The most distinctive residue at this site was a tryptophan, set on a loop just past a hydrophobic strand and close to several charged side chains. It belonged to the target, a flavoprotein from an Acidimicrobiaceae bacterium, which was paired with a 74-residue minibinder. All structures and binding effects here were predicted from modelled interfaces, not measured.

Target: MVSFGSTDGNVLYLGVCAVPGAERIVDRVKAEQAAGWDVCLLATKRALHWFDPDEASAVTGHELQTRMRIYGEPLFEPLGDKMVIAPAGFNTINKIALGLADDMVSGLACEAIARGVSLTIEPQMSDGFANHPIFAESISRLSNAGVLFIWHDEAIRPDL

Starting binder: GITEQVLDVIIMYLRSEIPPDGKVKRSDREALVEAGRKVFRDNKAAFGDKFSPEELDELISRAVEYIFERYERR

In silico complex, binder last:
């Protein structure tokens, strides 16, 4: 699946997971559009319960993507130039760190890393998940692969 | 390249520090510079030794000036 083109354009693939902050994703889309990004929203299936999918599609002007394309389906248009996952949950971050590309968000994130496309992750989770030892390992692995992080909640940031 | 990626992430974080419906004032500059430094501290592994302290300060300054150009009170 070819999801990313030139890294010089203005197409932002914005991924959203089912964690606190997902309810404000439409506001985030509008903020990125105001900054000049053509935003394509990607959601995990569980994230669809956090926001209005029809409103999101109307605001972006693109079809909301919630599943991997199968062979023979048209390519996702437009091709992405940059990817951000905000908010990103524990499960999705660990899957990306392990190279598990089995859903819309983790799959595109894995492709972005493989192609050298900019990926920024904005984590959100409970303290319990943040304290699990695998989380710090996932952050370390992704950071070493060139993935960037924005920490809005300092309590969950690993002490690396 | 890497310089543009870093600049974009700093700008993205600085925008998130602006209150809703907010504008920035010149007196906010020091706080914005510190927020930019936080991005570098939080991403040292990804940046490695790619930027000298002077280059880091320059990138932060560029991001802060971008914020003023777009969000400064009129």
């Amino acid at each position: 699946m070819v999801s990313f083109g030139s890294t010089d354009g203005n197409v932002l693939y914005l991924g959203v997971c089912a964690v606190p902050g997902a309810e404000r994703i439409v506001d985030r889309v509008k903020a990125e559009q105001a900054a000049g990004w053509d935003v394509c929203l990607l959601a995990t299936k569980r994230a669809l319960h956090w926001f209005d999918p029809d409103e999101a599609s109307a605001v972006t002007g693109h079809e909301l993507q919630t599943r991997m394309r199968i062979y023979g389906e048209p390519l996702f248009e437009p091709l992405g130039d940059k990817m951000v996952i905000a908010p990103a949950g524990f499960n999705t971050i660990n899957k990306i760190a392990l190279g598990l590309a089995d859903d819309m968000v983790s799959g595109l994130a894995c492709e972005a890393i493989a192609r050298g496309v900019s990926l920024t992750i904005e984590p959100q989770m409970s303290d319990g998940f943040a304290n699990h030892p695998i989380f710090a390992e996932s952050i370390s692995r992704l950071s070493n692969a060139g993935v960037l992080f924005i920490w809005h909640d300092e309590a969950i940031r690993p002490d690396l | 390249g890497i310089t543009e990626q870093v600049l974009d992430v700093i700008i993205m974080y600085l925008r998130s520090e602006i209150p809703p419906d907010g504008k920035v004032k010149r007196s906010d500059r020091e706080a914005l510079v510190e927020a930019g430094r936080k991005v570098f501290r939080d991403n040292k592994a990804a940046f490695g030794d790619k930027f000298s302290p002077e280059e880091l300060d320059e990138l932060i300054s560029r991001a802060v000036e971008y914020i003023f150009e777009r969000y400064e009170r009129r």

That tryptophan was target W151, and the strand ran through L148, F149 and I150. The binder's first two helices lay against this stretch. Each mutant was built on the best design so far, initially the starting binder, and all substitutions were in the binder.

The first mutant combined Q5M and M12Q in helix 1 with A45T in helix 2. Q5 had touched target S118, M12 target V84 and I150, and A45 target S143. This mutant was predicted to underperform the starting binder. M5 kept its contact, T45 added target N144, and Q12 hydrogen-bonded to target K82 and E122 but left V84. Trading hydrophobic contact for polar bonds may have been a poor exchange, though no substitution was isolated.

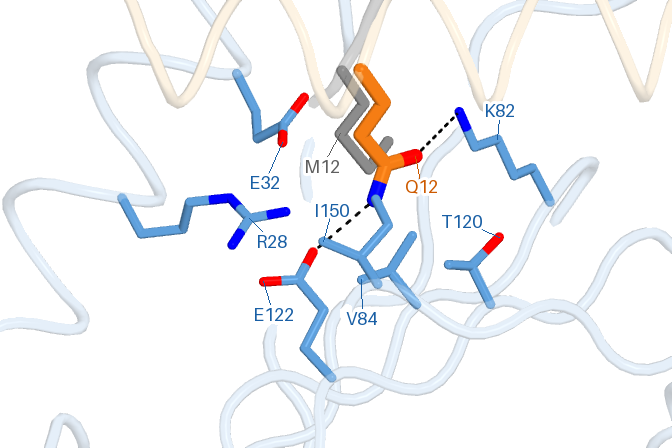
M12Q near target K82, V84, E122 and I150, with the old side chain gray, the new one orange and target residues blue. Each close-up shows one of several predicted models, with close polar atoms joined by dashes; the text counts only contacts that most of the models share.

Next came V9P, K38T and D42S. V9 had rested on target L148 and I150. K38 had bonded to the target's W151 backbone and paired with E154, while D42 had touched W151 and paired with R157, close to the like-charged E154. With these substitutions, the modelled binder held the target far less firmly. No reliable pose emerged. Proline probably disturbed helix 1, and both shorter helix 2 residues lacked a charge.

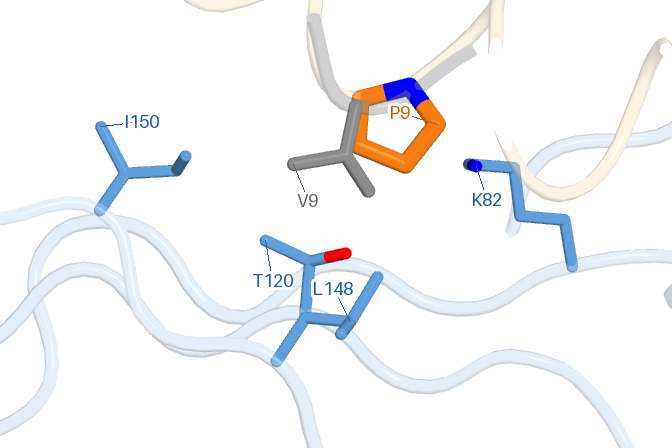
V9P beside target T120, L148 and I150.

V9N, K38N and A45T again altered the valine on the target's strand, the lysine at its W151 backbone and the alanine at its S143. Together they were predicted to loosen binding greatly. The binder adopted a different pose, with N9 only grazing the strand, N38 finding no stable partner and T45 moving to target R28 and E32. The original anchoring had apparently failed.

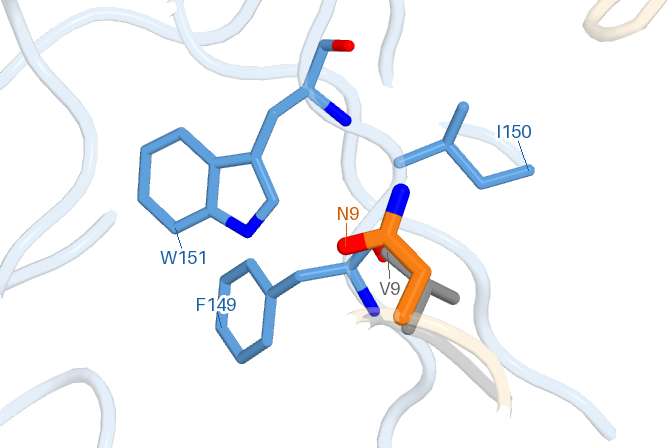
V9N near target F149, I150 and W151, with the old binder laid onto the new pose.

D42K alone reversed the charge of the aspartate lying by target W151, E154 and R157. The computed verdict was strongly destabilizing for binding. K42 still touched W151, but the salt bridge to R157 disappeared, as did the one from binder K38 to target E154. A positive charge between the binder's lysine and the target's arginine probably cost more than removing the repulsion from E154 gained.

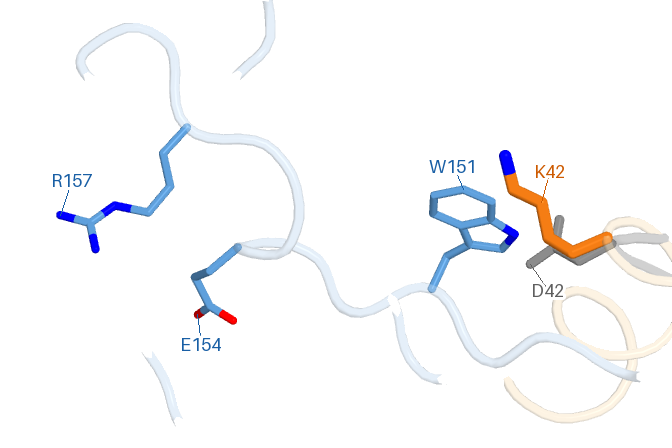
D42K among target W151, E154 and R157.

A45I enlarged the helix 2 alanine that sat against target S143. Predicted affinity improved, and this mutant became the best design so far. I45 reached target N144 and L160 as well as S143, while binder A46 picked up S143 and binder V9 picked up target T120. The branched hydrocarbon likely covered surface that a methyl group could not reach.

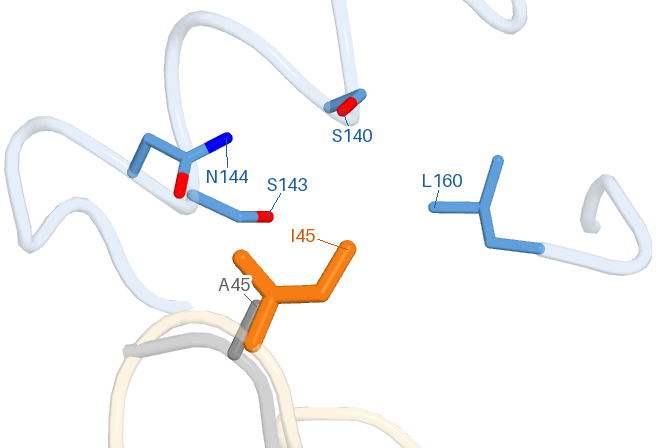
A45I beside target S140, S143, N144 and L160.

R15K replaced a helix 1 arginine that paired with target E32 and leaned on A35, near the like-charged R28. The mutant was a weaker predicted binder than the best design so far. K15 merely brushed target A31 and A35, and the salt bridge was gone. Charge alone seemed insufficient, perhaps because arginine's longer reach and broad guanidinium group suited E32 better.

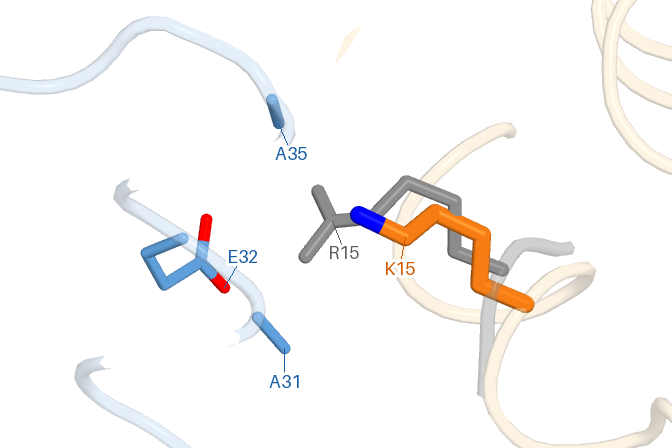
R15K beside target A31, E32 and A35.

D8K, S16A and D42T were then tried together. D8 had formed a salt bridge with target K82, S16 had grazed target H152, and D42 had paired with target R157. This mutant fell far short of the best design so far in predicted binding, and no dependable pose was found. Removing both acids, and placing a lysine opposite K82, plausibly spoiled the charge pairing on both helices.

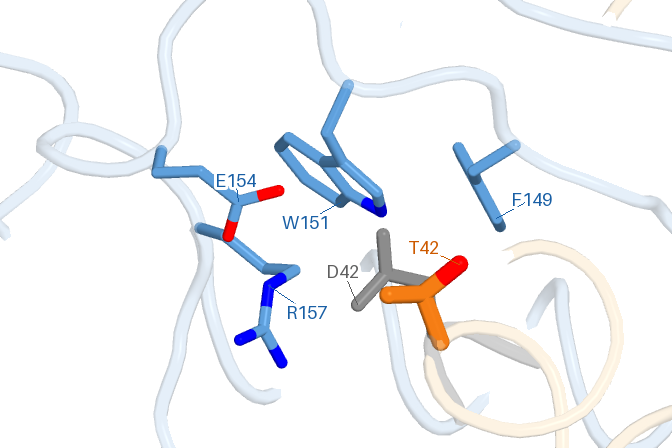
D42T near target W151, E154 and R157.

Another mutant carried V9M, F47K and Y66N. V9 had contacted target T120, L148 and I150, F47 had lain against L148, and Y66 in helix 3 had skimmed target A35. With these substitutions, the binder was expected to hold the target much less firmly. Its placement was too uncertain to read contacts from. Putting a charge beside hydrophobic L148 may have hurt, as may losing aromatics that could support the binder's fold.

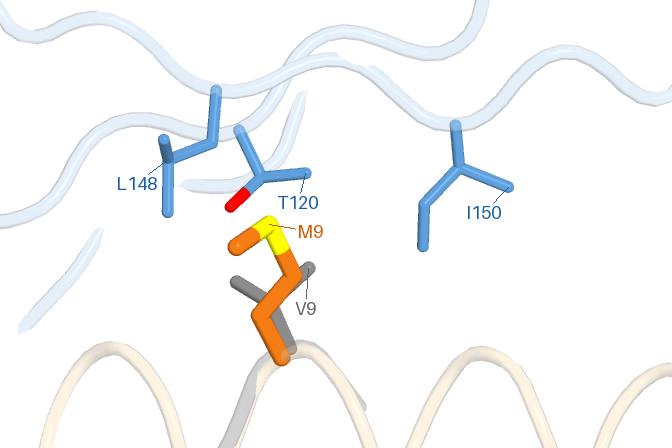
V9M near target T120, L148 and I150, with the mutant laid onto the earlier design's pose.

M12I swapped the methionine resting on target V84, T120 and I150 for a branched residue. Introduced into the best design so far, it roughly preserved predicted binding and was not carried forward. I12 retained only I150, but binder Q5 and S16 gained hydrogen bonds to target S118 and H152, respectively. Such small gains may have offset the shorter reach.

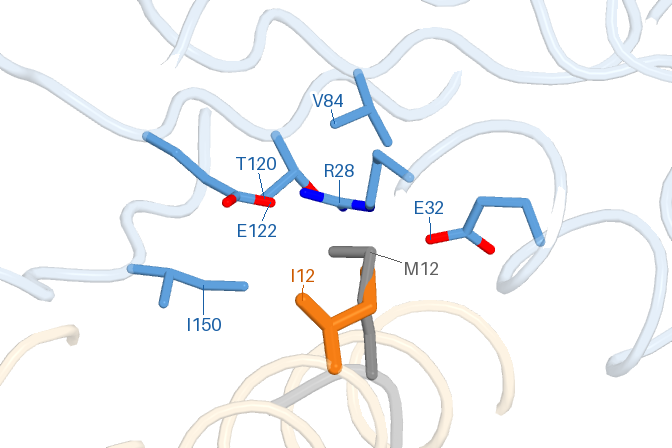
M12I among target V84, T120 and I150.

M12V, I45Y and Y66F changed that same methionine, the isoleucine on target S143, N144 and L160, and the tyrosine near target A35. The prediction was a large loss of binding. V12 touched target R28 and I150, and F66 settled against A35. Y45 hydrogen-bonded to the L160 backbone but left N144, and binder A46 lost S143. The ring may have been too bulky there, or valine too short at position 12.

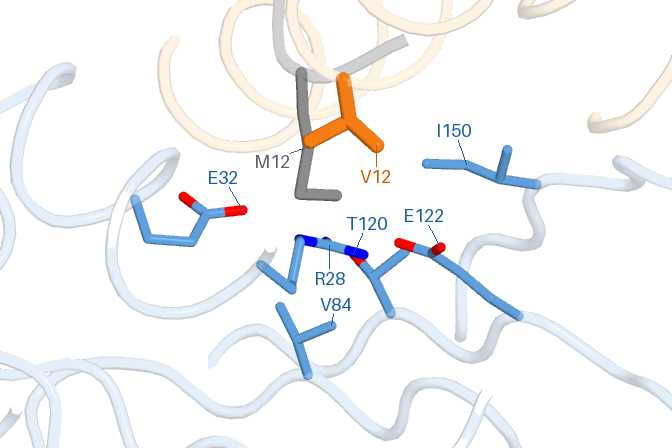
M12V among target R28, V84, T120 and I150.

Q5Y, M12V and R15N all fell in helix 1, where Q5 had touched target S118, M12 the patch around target I150, and R15 target E32 and A35. Computed affinity was sharply reduced. Y5 added target L148 and hydrogen bonds to L119 and T120, but V12 kept only I150 and N15 had no lasting contact. Whatever the tyrosine offered was apparently outweighed by shortening the other two residues.

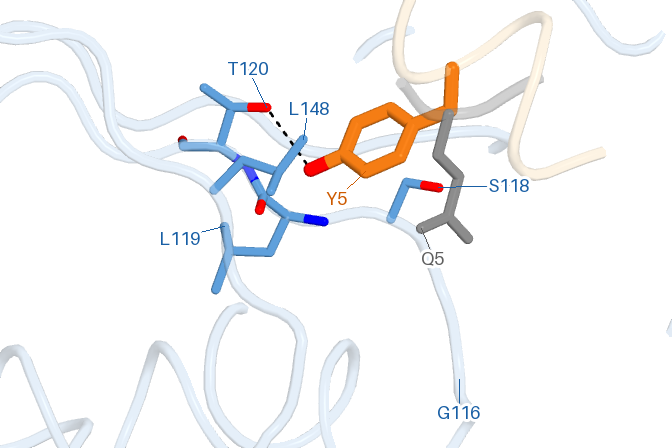
Q5Y beside target S118, L119, T120 and L148.

K38W put an indole in place of the lysine that bonded to the target's W151 backbone and E154. This mutant was a much weaker predicted binder than the best design so far, with no trustworthy pose. Tryptophan probably could not mimic a slender, flexible chain delivering an amino group to the backbone, which also fitted the earlier results with threonine and asparagine.

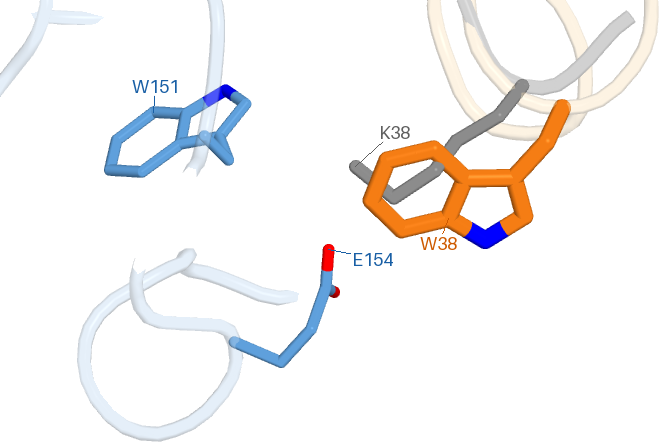
K38W near target W151 and E154, with the mutant laid onto the earlier design's pose.

Q5Y, V9I and I45Y enlarged the residues that met target S118, the L148 strand and the S143 helix, respectively. In the model, this mutant badly underperformed the best design so far. Y5 and I9 had the same partners as their predecessors, whereas Y45 lost target N144 and L160, and binder A46 again lost S143. That suggested a poor fit for tyrosine at 45, although it was never tested alone.

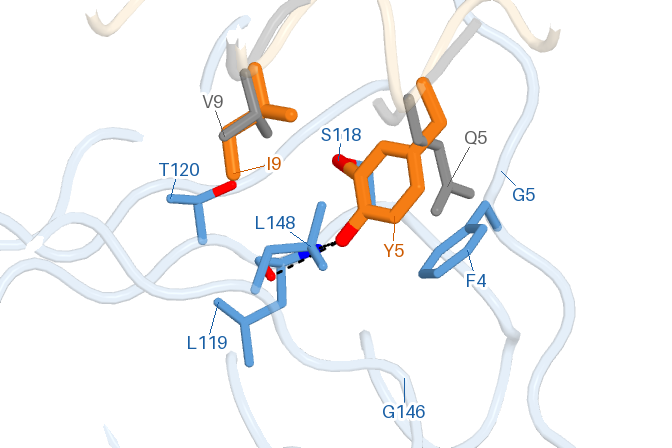
V9I and Q5Y near target S118, T120 and L148.

R15M removed the charge from the residue that paired with target E32 and touched A35. With it, the binder was predicted to hold the target less firmly. M15 lay against target A31 and A35 but could form no salt bridge. As with lysine, losing the pairing with E32 was the likely cost, and hydrophobic contact did not repay it.

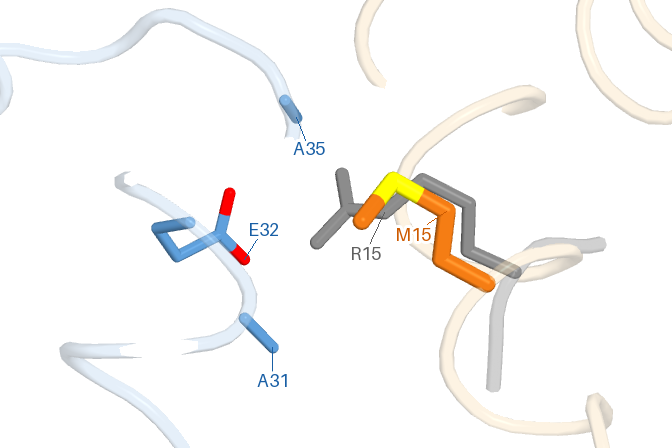
R15M beside target A31, E32 and A35.

Y13W, K38Y and N43L surrounded the target's strand. Y13 had leaned on target I150, K38 had bonded to the W151 backbone and E154, and N43 had touched L148 while hydrogen-bonding to the F149 backbone. These substitutions loosened predicted binding severely and left no credible pose. Leucine's side chain cannot hydrogen-bond, and tyrosine is a poor stand-in for lysine, so both links to the target backbone were probably lost.

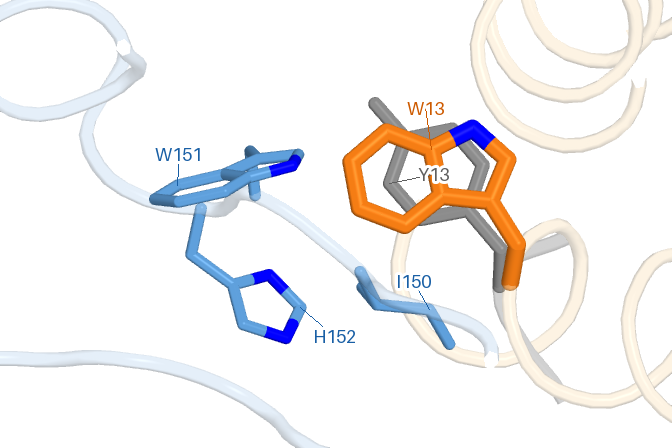
Y13W near target I150, W151 and H152, with the mutant laid onto the earlier design's pose.

V9A, E17K and F40L followed. V9 had rested on target T120, L148 and I150, while neither E17 in helix 1 nor F40 in helix 2 had a regular target partner. The computed verdict was stabilizing for binding, making this the best design so far. K17 formed a salt bridge with target D153, A9 only grazed the strand, and L40 stayed clear of the target.

Elsewhere, binder Q5 gained hydrogen bonds to the target's L119 and G146 backbone, and the backbone of binder D42 bonded to target R157. Binder K38 lost target E154, and binder F47 lost target L148. The new charge pair may have helped, or alanine may have let the helix settle closer, but the credit could not be divided.

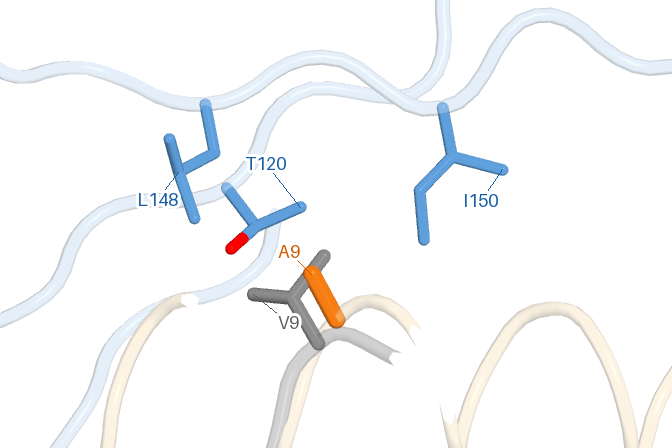
V9A beside target T120, L148 and I150.

V6I, K17Y and A46Y were made on that design. V6 had brushed target L148, K17 had paired with target D153, and A46 had nestled against target S143 and G146. Predicted affinity dropped steeply, and the model gave no convincing pose. Tyrosine at 17 could not keep the salt bridge, and at 46 it likely crowded a close approach to the target's glycine.

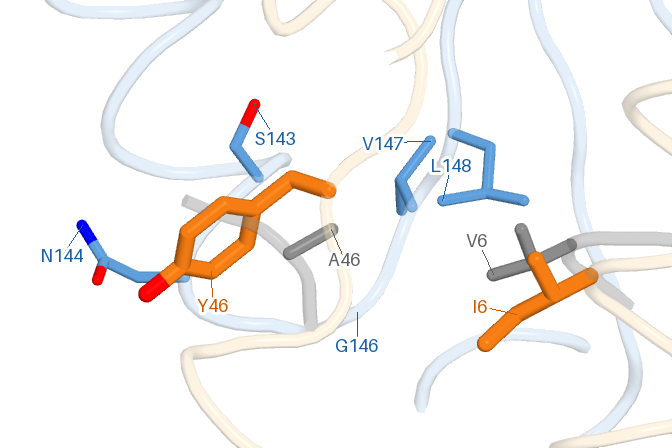
A46Y and V6I near target S143, G146 and L148, with the mutant laid onto the earlier design's pose.

The best design overall therefore carried A45I plus V9A, E17K and F40L. It had a confidently modelled interface and was predicted to bind better than the starting binder.

Final binder: GITEQVLDAIIMYLRSKIPPDGKVKRSDREALVEAGRKVLRDNKIAFGDKFSPEELDELISRAVEYIFERYERR

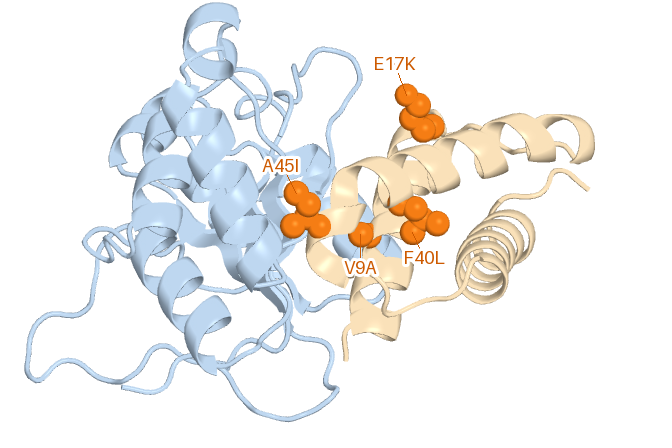
The whole final complex, with the target pale blue, the binder pale orange and side chains that differ from the start as orange spheres.

Overall, the predictions favored a binder that covered the target's L148 to I150 strand and hydrogen-bonded to the nearby backbone. Binder M12 and Y13 covered target I150, with isoleucine tolerated at 12, while Q5, K38 and N43 supplied the backbone bonds. The link from K38 to target W151 appeared to matter more than its salt bridge, which the final design did without. A mid-sized hydrophobic residue, isoleucine, was favored at 45, against target S143, N144 and L160.

Around that core, the predictions favored arginine at 15 for target E32 and aspartate at 42 for target R157. Support for aspartate at 8 opposite target K82, lysine at 17 opposite target D153, and small residues at 9 and 46 came only from combined substitutions. They argued against a positive charge at 42, lysine or methionine at 15, and tryptophan at 38, and more tentatively against proline in helix 1 and tyrosine at 45 or 46.